Nanobody substitutions against an Actinomycetes HMA domain

The nanobody covered an acidic face of an HMA domain-containing protein from Actinomycetes. This surface comprised two glutamate-rich helices, a proline-containing loop and the edge of a neighbouring strand. All structures and effects on binding came from computational prediction, and none was measured.

Target sequence: MTTTVNVAGMTCGHCVSSVKEELAEVPGVTAVDVDLHSGGVSPVTIESSRELAPAEITEAVAEAGYSVA

Starting nanobody: QVQLVESGGGLVQAGGSLRLSCAASGSTISDYRMGWYRQAPGKERELVAAISRKGRPLYYADSVKGRFTISRDNAKNTVYLQMNSLKPEDTAVYYCAARLRGQLEDYWGQGTQVTVSS

A model of the two together, with the target as the first chain:
């Protein structure tokens, strides 16, 4: 399954790494891709083996220090 | 590198309680998301509970919500599953699993049998 969310506030490579690390903790996540748009809204594509609740994604992104737009 | 050994399983009557332990070695678990899975005979392995590196519960299966609690003690390098109000349908081999920060694959323990009699 593939879910795309827009994440605000990312500016650099270790911002991307932090988001990827937090999303990888979510059970069932198998891949995370970030299309970084520094200073704006960056699409994040999540592949998973199960349906993810929106709150699971929102909480992981918040734990990394960013927000879902 | 990380090695996981589950313990605390056994035979218990319905309505009883067990606490499973997962002792880790070879690495500290402070950088690992931890989880408990179970597999009953003839069924696929299912996720029961997961806890973040920082100790936040990430997931409970609907069938165990309110009865099971996952926790971790990084000082003891151990993860726990407190299982209360056990039912015969909880009978399974329970596996501990660990995922290193930033990784997408899990390390697995050998499993511990839990049998709940009616």
């Amino acid at each position: 399954m593939t879910t795309t969310v827009n994440v605000a506030g990312m500016t650099c490579g270790h911002c991307v790494s932090s988001v990827k690390e937090e999303l990888a903790e979510v059970p069932g996540v198998t891949a995370v891709d970030v299309d970084l748009h520094s200073g704006g809204v960056s699409p994040v594509t999540i592949e998973s083996s199960r349906e993810l609740a929106p709150a699971e994604i929102t909480e992981a992104v918040a734990e990394a220090g960013y927000s879902v737009a | 590198q990380v090695q996981l050994v589950e313990s605390g399983g056994g035979l218990v009557q319905a309505g009883g309680s067990l606490r499973l332990s997962c002792a880790a070695s070879g690495s500290t678990i402070s950088d690992y998301r931890m989880g408990w899975y179970r597999q009953a005979p003839g069924k696929e392995r299912e996720l029961v509970a997961a806890i973040s590196r920082k100790g936040r519960p990430l997931y409970y299966a609907d069938s165990v919500k309110g009865r099971f609690t996952i926790s971790r003690d990084n000082a003891k390098n151990t993860v726990y599953l407190q299982m209360n109000s056990l039912k015969p349908e909880d009978t399974a081999v329970y596996y501990c699993a660990a995922r290193l920060r930033g990784q997408l694959e899990d390390y697995w323990g050998q499993g511990t049998q839990v049998t709940v009699s009616s």

Residues were numbered sequentially along each chain, without an antibody numbering scheme. Each variant carried one substitution in the binder and was compared with the parent, the best design up to that point.

The Leu104 to Tyr variant was predicted to bind better and became the parent. In CDR3, leucine had rested against target Ala24 and Thr30. Tyrosine kept those contacts, extended over Val29, Ala31 and Val32, and hydrogen-bonded to the Val32 backbone. A larger ring with a polar tip probably suited this strand edge, which offered both nonpolar surface and an available backbone group.

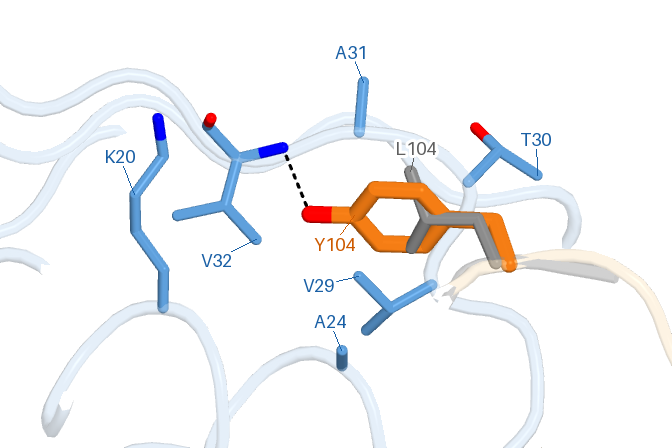
Leu104 to Tyr, with the old side chain in gray, the new one in orange, and target residues including Ala24 and Val29 to Val32 in blue. Here and below, any dashes link polar atoms that lie close in one sampled model; the text counts only contacts that most of the models share.

Ser52 to Asn, in CDR2, destabilized the modelled complex and was dropped. Serine had only grazed target Glu25, and asparagine merely brushed Glu25 and Glu63. Elsewhere, binder Leu58 gained contact with target Pro27, but binder Arg101 lost its salt bridge to Glu21. The larger side chain may have shifted the binder without adding a firm contact of its own.

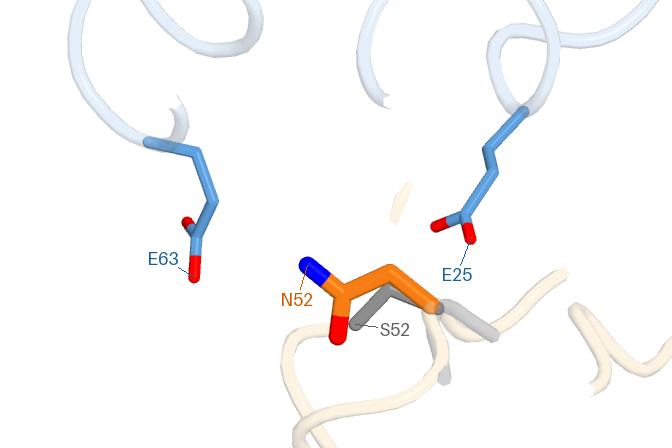
Ser52 to Asn beside target Glu25 and Glu63.

With Arg53 to Lys, predicted affinity decreased, so the parent was retained. This CDR2 arginine had formed salt bridges with target Glu22 and Glu25, lain against Glu25 and hydrogen-bonded to it through the backbone. Lysine held no lasting contact, and binder Lys54 also lost its bridge to Glu22, although binder Ala50 and Leu58 gained contact with Pro27. Keeping the positive charge was evidently not enough to keep the position seated.

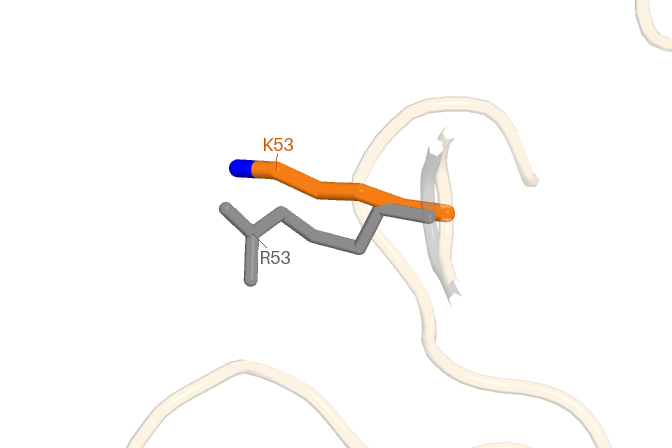
Arg53 to Lys, with the old binder laid onto the new pose and no target residue near enough to draw.

The binding prediction for Tyr59 to Ile was a large loss, and the variant was discarded. The CDR2 tyrosine had lain against target Pro27 and Arg50. With isoleucine, the binder could not be placed reliably, so its new contacts were unknown. A shorter, branched side chain plausibly could not replace the broad ring against proline and arginine.

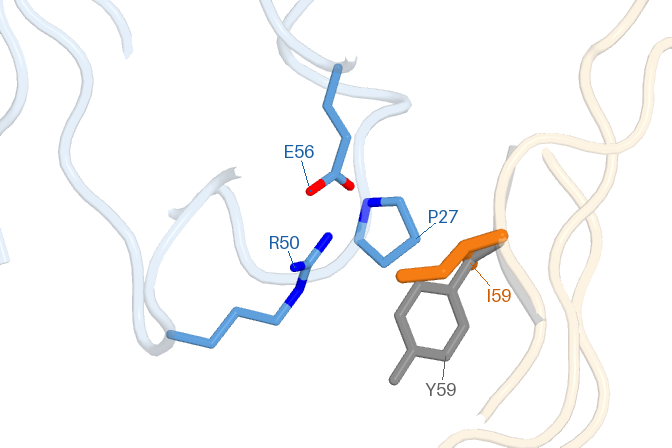
Tyr59 to Ile, laid onto the parent's pose near target Pro27, Arg50 and Glu56.

The binder bearing Ser52 to Asp was expected to engage the target far less tightly than the parent and was set aside. Where serine had lightly touched target Glu25, aspartate left the binding arrangement uncertain. Repulsion between neighbouring carboxylates was a likely cause.

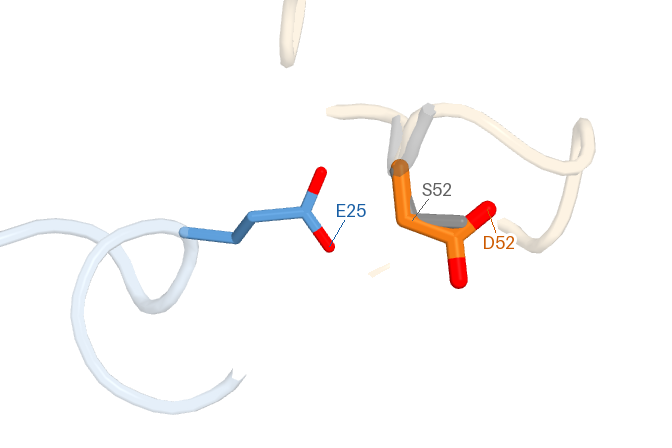
Ser52 to Asp, laid onto the parent's pose beside target Glu25.

Given Arg33 to Ser, in CDR1, predicted binding rose, and this variant became the parent. Arginine had leaned on target Glu25 and hydrogen-bonded to its backbone, whereas serine kept the contact without the bond. Binder Ala50 came against target Pro27 as binder Tyr59 left it. The arginine had made no salt bridge, and removing its bulk may have let the surfaces settle together more comfortably.

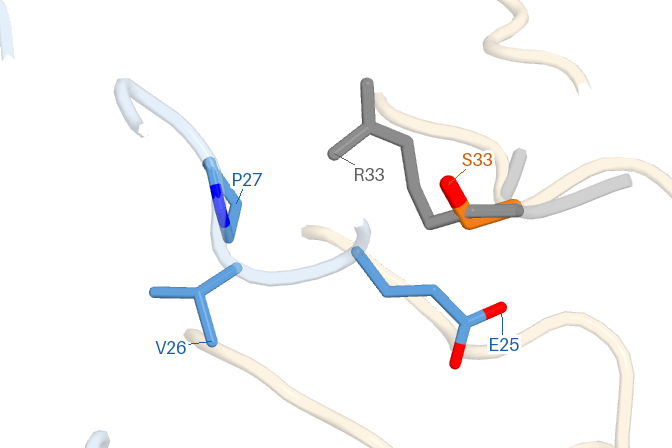
Arg33 to Ser beside target Glu25, Val26 and Pro27.

The Ser52 to Arg variant was predicted to bind worse and was not kept. In place of serine's glancing contact with target Glu25, arginine formed a salt bridge with Glu22 and lay against Glu63. However, binder Arg56 lost its bridge to Glu59, and binder Tyr59 moved from target Arg50 to Glu56. Even with a complementary charge, a large residue here appeared to cost its neighbours more than it contributed.

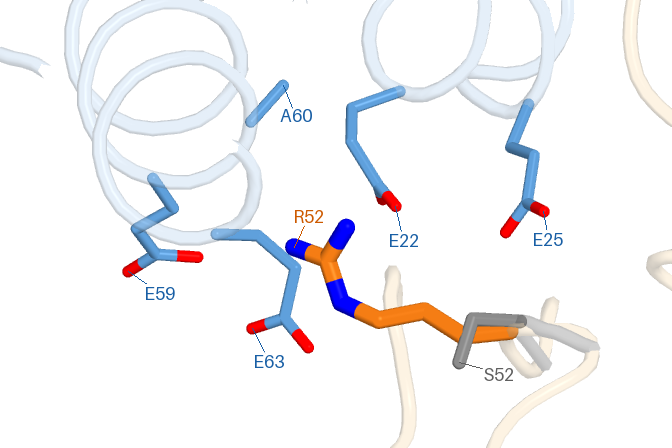
Ser52 to Arg among target Glu22, Glu25, Glu59 and Glu63.

Lys54 to Arg left the computed stability of the complex about unchanged, and lysine stayed. Both side chains reached from CDR2 to form salt bridges with target Glu22 and Glu63. Arginine also rested against Glu63, to no clear benefit, which suggested that either cation could serve.

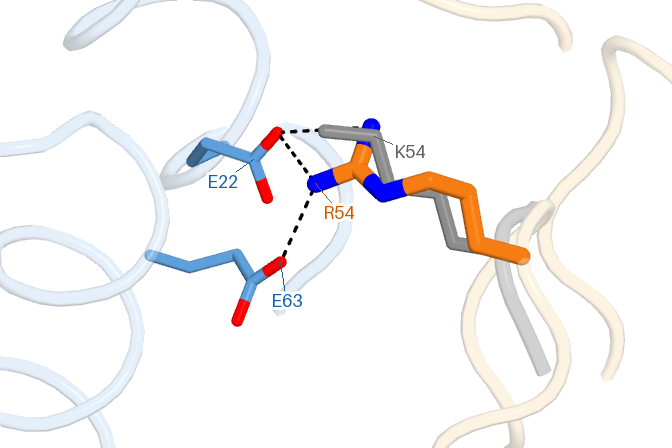
Lys54 to Arg with target Glu22 and Glu63.

As a result of Arg53 to Ile, predicted affinity increased, and the substitution was carried forward. Isoleucine gave up the salt bridges to target Glu22 and Glu25 but still lay against Glu25 and preserved the backbone hydrogen bond. Binder Tyr59 also gained contact with target Glu56. Since lysine had kept the charge and lost these contacts, a close fit against Glu25 seemed to matter more than charge. Exposed salt bridges often contribute little, because both partners must shed water to form them.

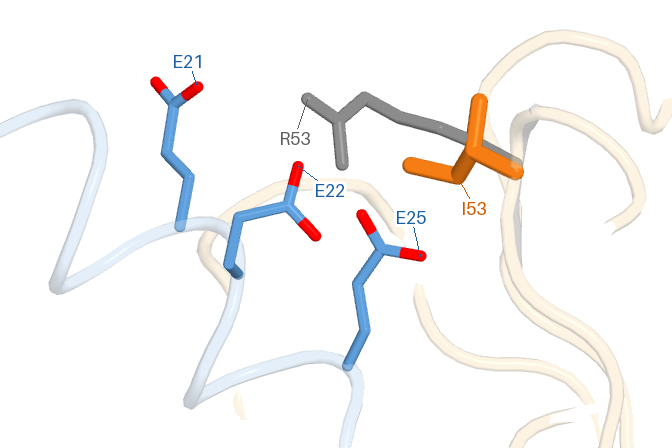
Arg53 to Ile beside target Glu21, Glu22 and Glu25.

For Ser52 to Glu, the binding prediction was a large loss, and serine was retained. Serine had just reached target Glu25, whereas glutamate put a negative charge near Glu22, Glu25 and Glu63. Repulsion from this cluster was the likely explanation, consistent with the aspartate result.

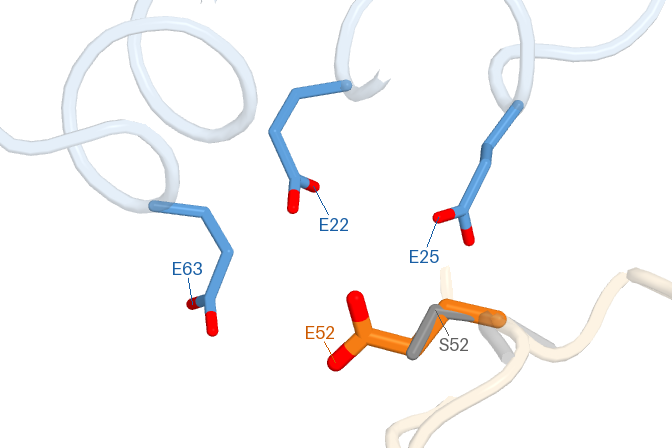
Ser52 to Glu among target Glu22, Glu25 and Glu63.

The binder with Ser33 to Asp was predicted to hold the target much less tightly than the parent and was dropped. Serine had sat against target Glu25, but the aspartate variant yielded no dependable model of the complex. Although this position had done well without a positive charge, a negative one so close to Glu25 was probably repelled.

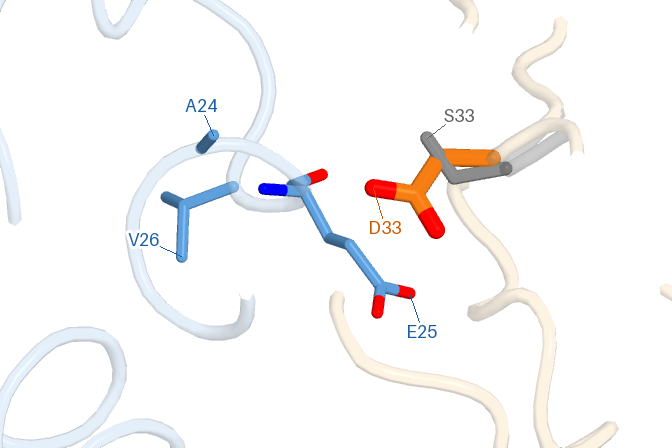
Ser33 to Asp, laid onto the parent's pose near target Ala24, Glu25 and Val26.

With Arg56 to Asp, modelled binding fell sharply, and the parent stood. This CDR2 arginine had formed salt bridges with Glu59 and Glu63 on the target's second helix. Aspartate made no persistent contact, presumably because it was both short and of the same charge as those partners.

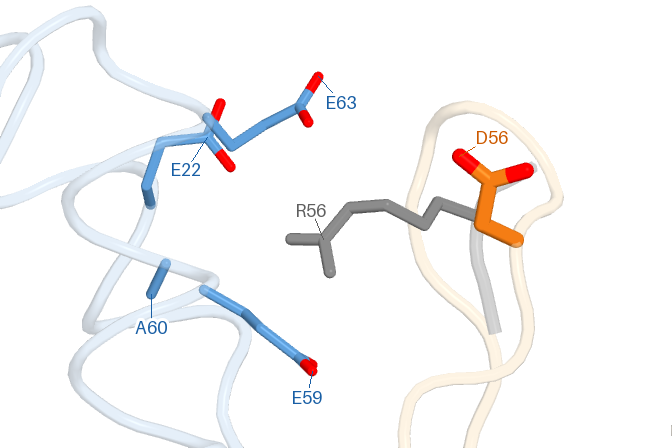
Arg56 to Asp near target Glu22, Glu59 and Glu63.

The Gln103 to His variant showed no real gain or loss in predicted binding and was not adopted. Both residues only skimmed target Ala24, so this CDR3 position probably lay too far out on the rim for the exchange to matter.

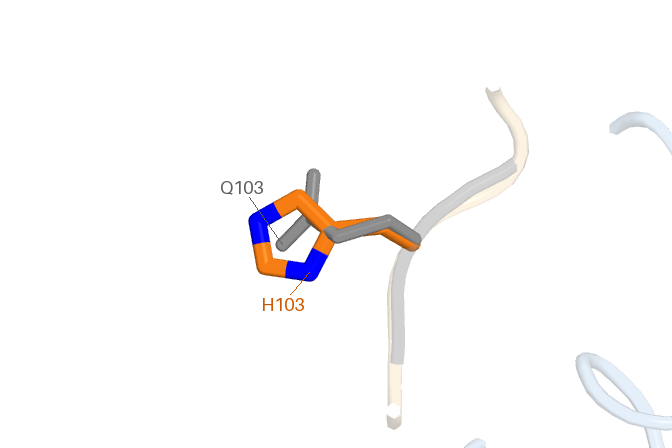
Gln103 to His, with no target residue near enough to draw.

Ser52 to Asn, repeated in the parent that now carried Ser33 and Ile53, strongly destabilized the predicted complex and was again discarded. Asparagine, like serine, made only marginal contact with target Glu25. The contacts did not explain the size of the loss, though it fitted the pattern of every larger residue faring worse here.

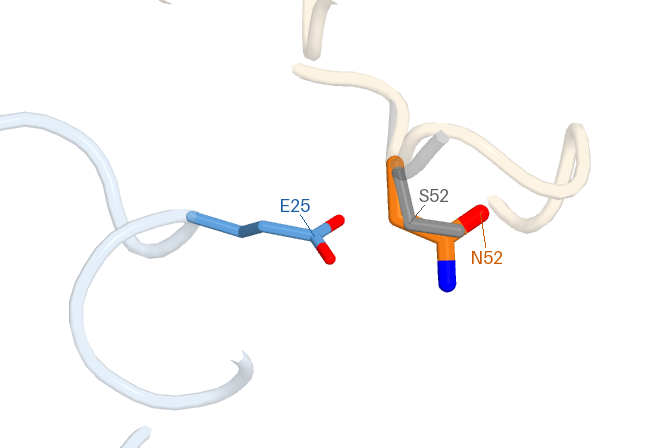
Ser52 to Asn beside target Glu25.

Following Arg56 to Thr, predicted affinity decreased greatly, and arginine stayed. The salt bridges to target Glu59 and Glu63 disappeared, and threonine found no stable partner. Because threonine is neutral, this suggested that losing the long cation was costly even without added repulsion.

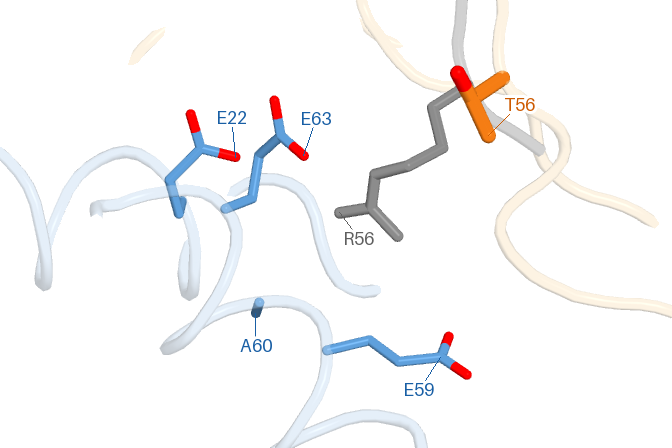
Arg56 to Thr near target Glu22, Glu59 and Glu63.

The binding prediction for Arg56 to Ser was a loss, leaving the parent in place. Serine likewise gave up the bridges to target Glu59 and Glu63 and made no lasting contact, probably lacking both the reach and the charge. The contacts did not show why the penalty was milder than with threonine.

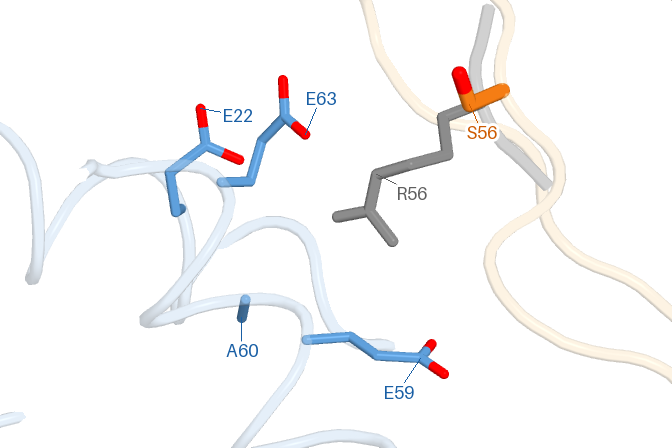
Arg56 to Ser near target Glu22, Glu59 and Glu63.

The binder bearing Arg99 to Pro was expected to engage the target far less tightly than the parent and was not kept. This CDR3 arginine had hydrogen-bonded to the backbone of target Ala24 and Val29. With proline, no trustworthy placement emerged. Proline cannot donate such bonds, and its rigid ring may also have distorted CDR3.

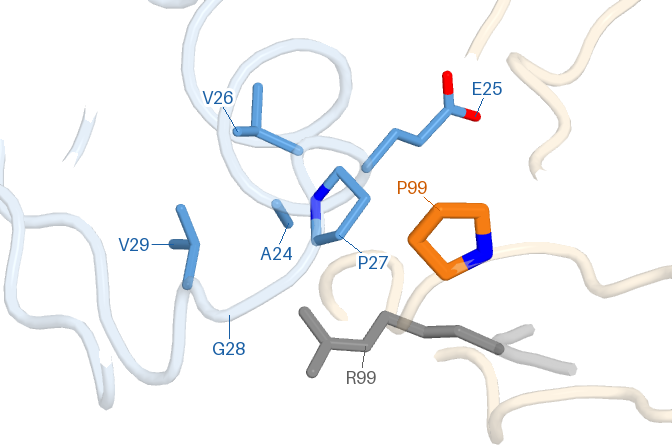
Arg99 to Pro, laid onto the parent's pose beside target residues Ala24 to Val29.

The best design overall combined Leu104 to Tyr, Arg33 to Ser and Arg53 to Ile. It was predicted to bind far better than the starting nanobody, with a confidently modelled interface.

Final nanobody: QVQLVESGGGLVQAGGSLRLSCAASGSTISDYSMGWYRQAPGKERELVAAISIKGRPLYYADSVKGRFTISRDNAKNTVYLQMNSLKPEDTAVYYCAARLRGQYEDYWGQGTQVTVSS

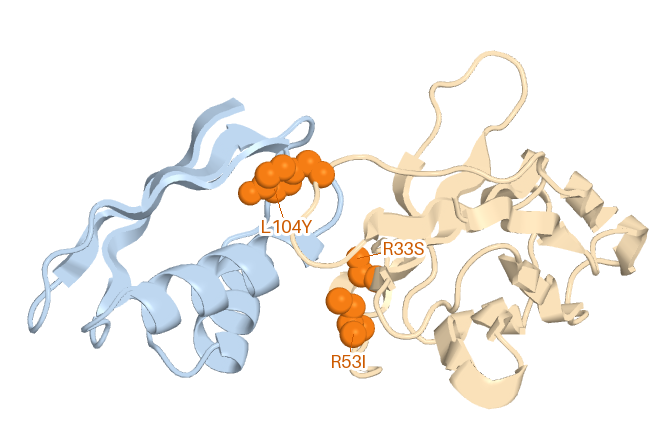
The final complex, with the target in pale blue, the binder in pale orange and the side chains that differ from the start as orange spheres.

The predictions favored positive charge at particular sites on this acidic face. Binder position 56 needed a long cation, arginine among the residues tried, to reach target Glu59 and Glu63, while position 54 accepted lysine or arginine. Against target Glu25, they favored uncharged residues: serine at 33 and 52, and isoleucine at 53. Tyrosine was preferred at 104 along the target's strand edge and at 59 against Arg50 and Glu56, and Arg99 supplied hydrogen bonds to the target backbone. Binder Leu47, Ala50, Leu58 and Arg101 completed the interface but were not varied. The predictions argued against acidic residues at 33, 52 or 56, residues larger than serine at 52, lysine at 53, short side chains at 56, isoleucine at 59 and proline at 99.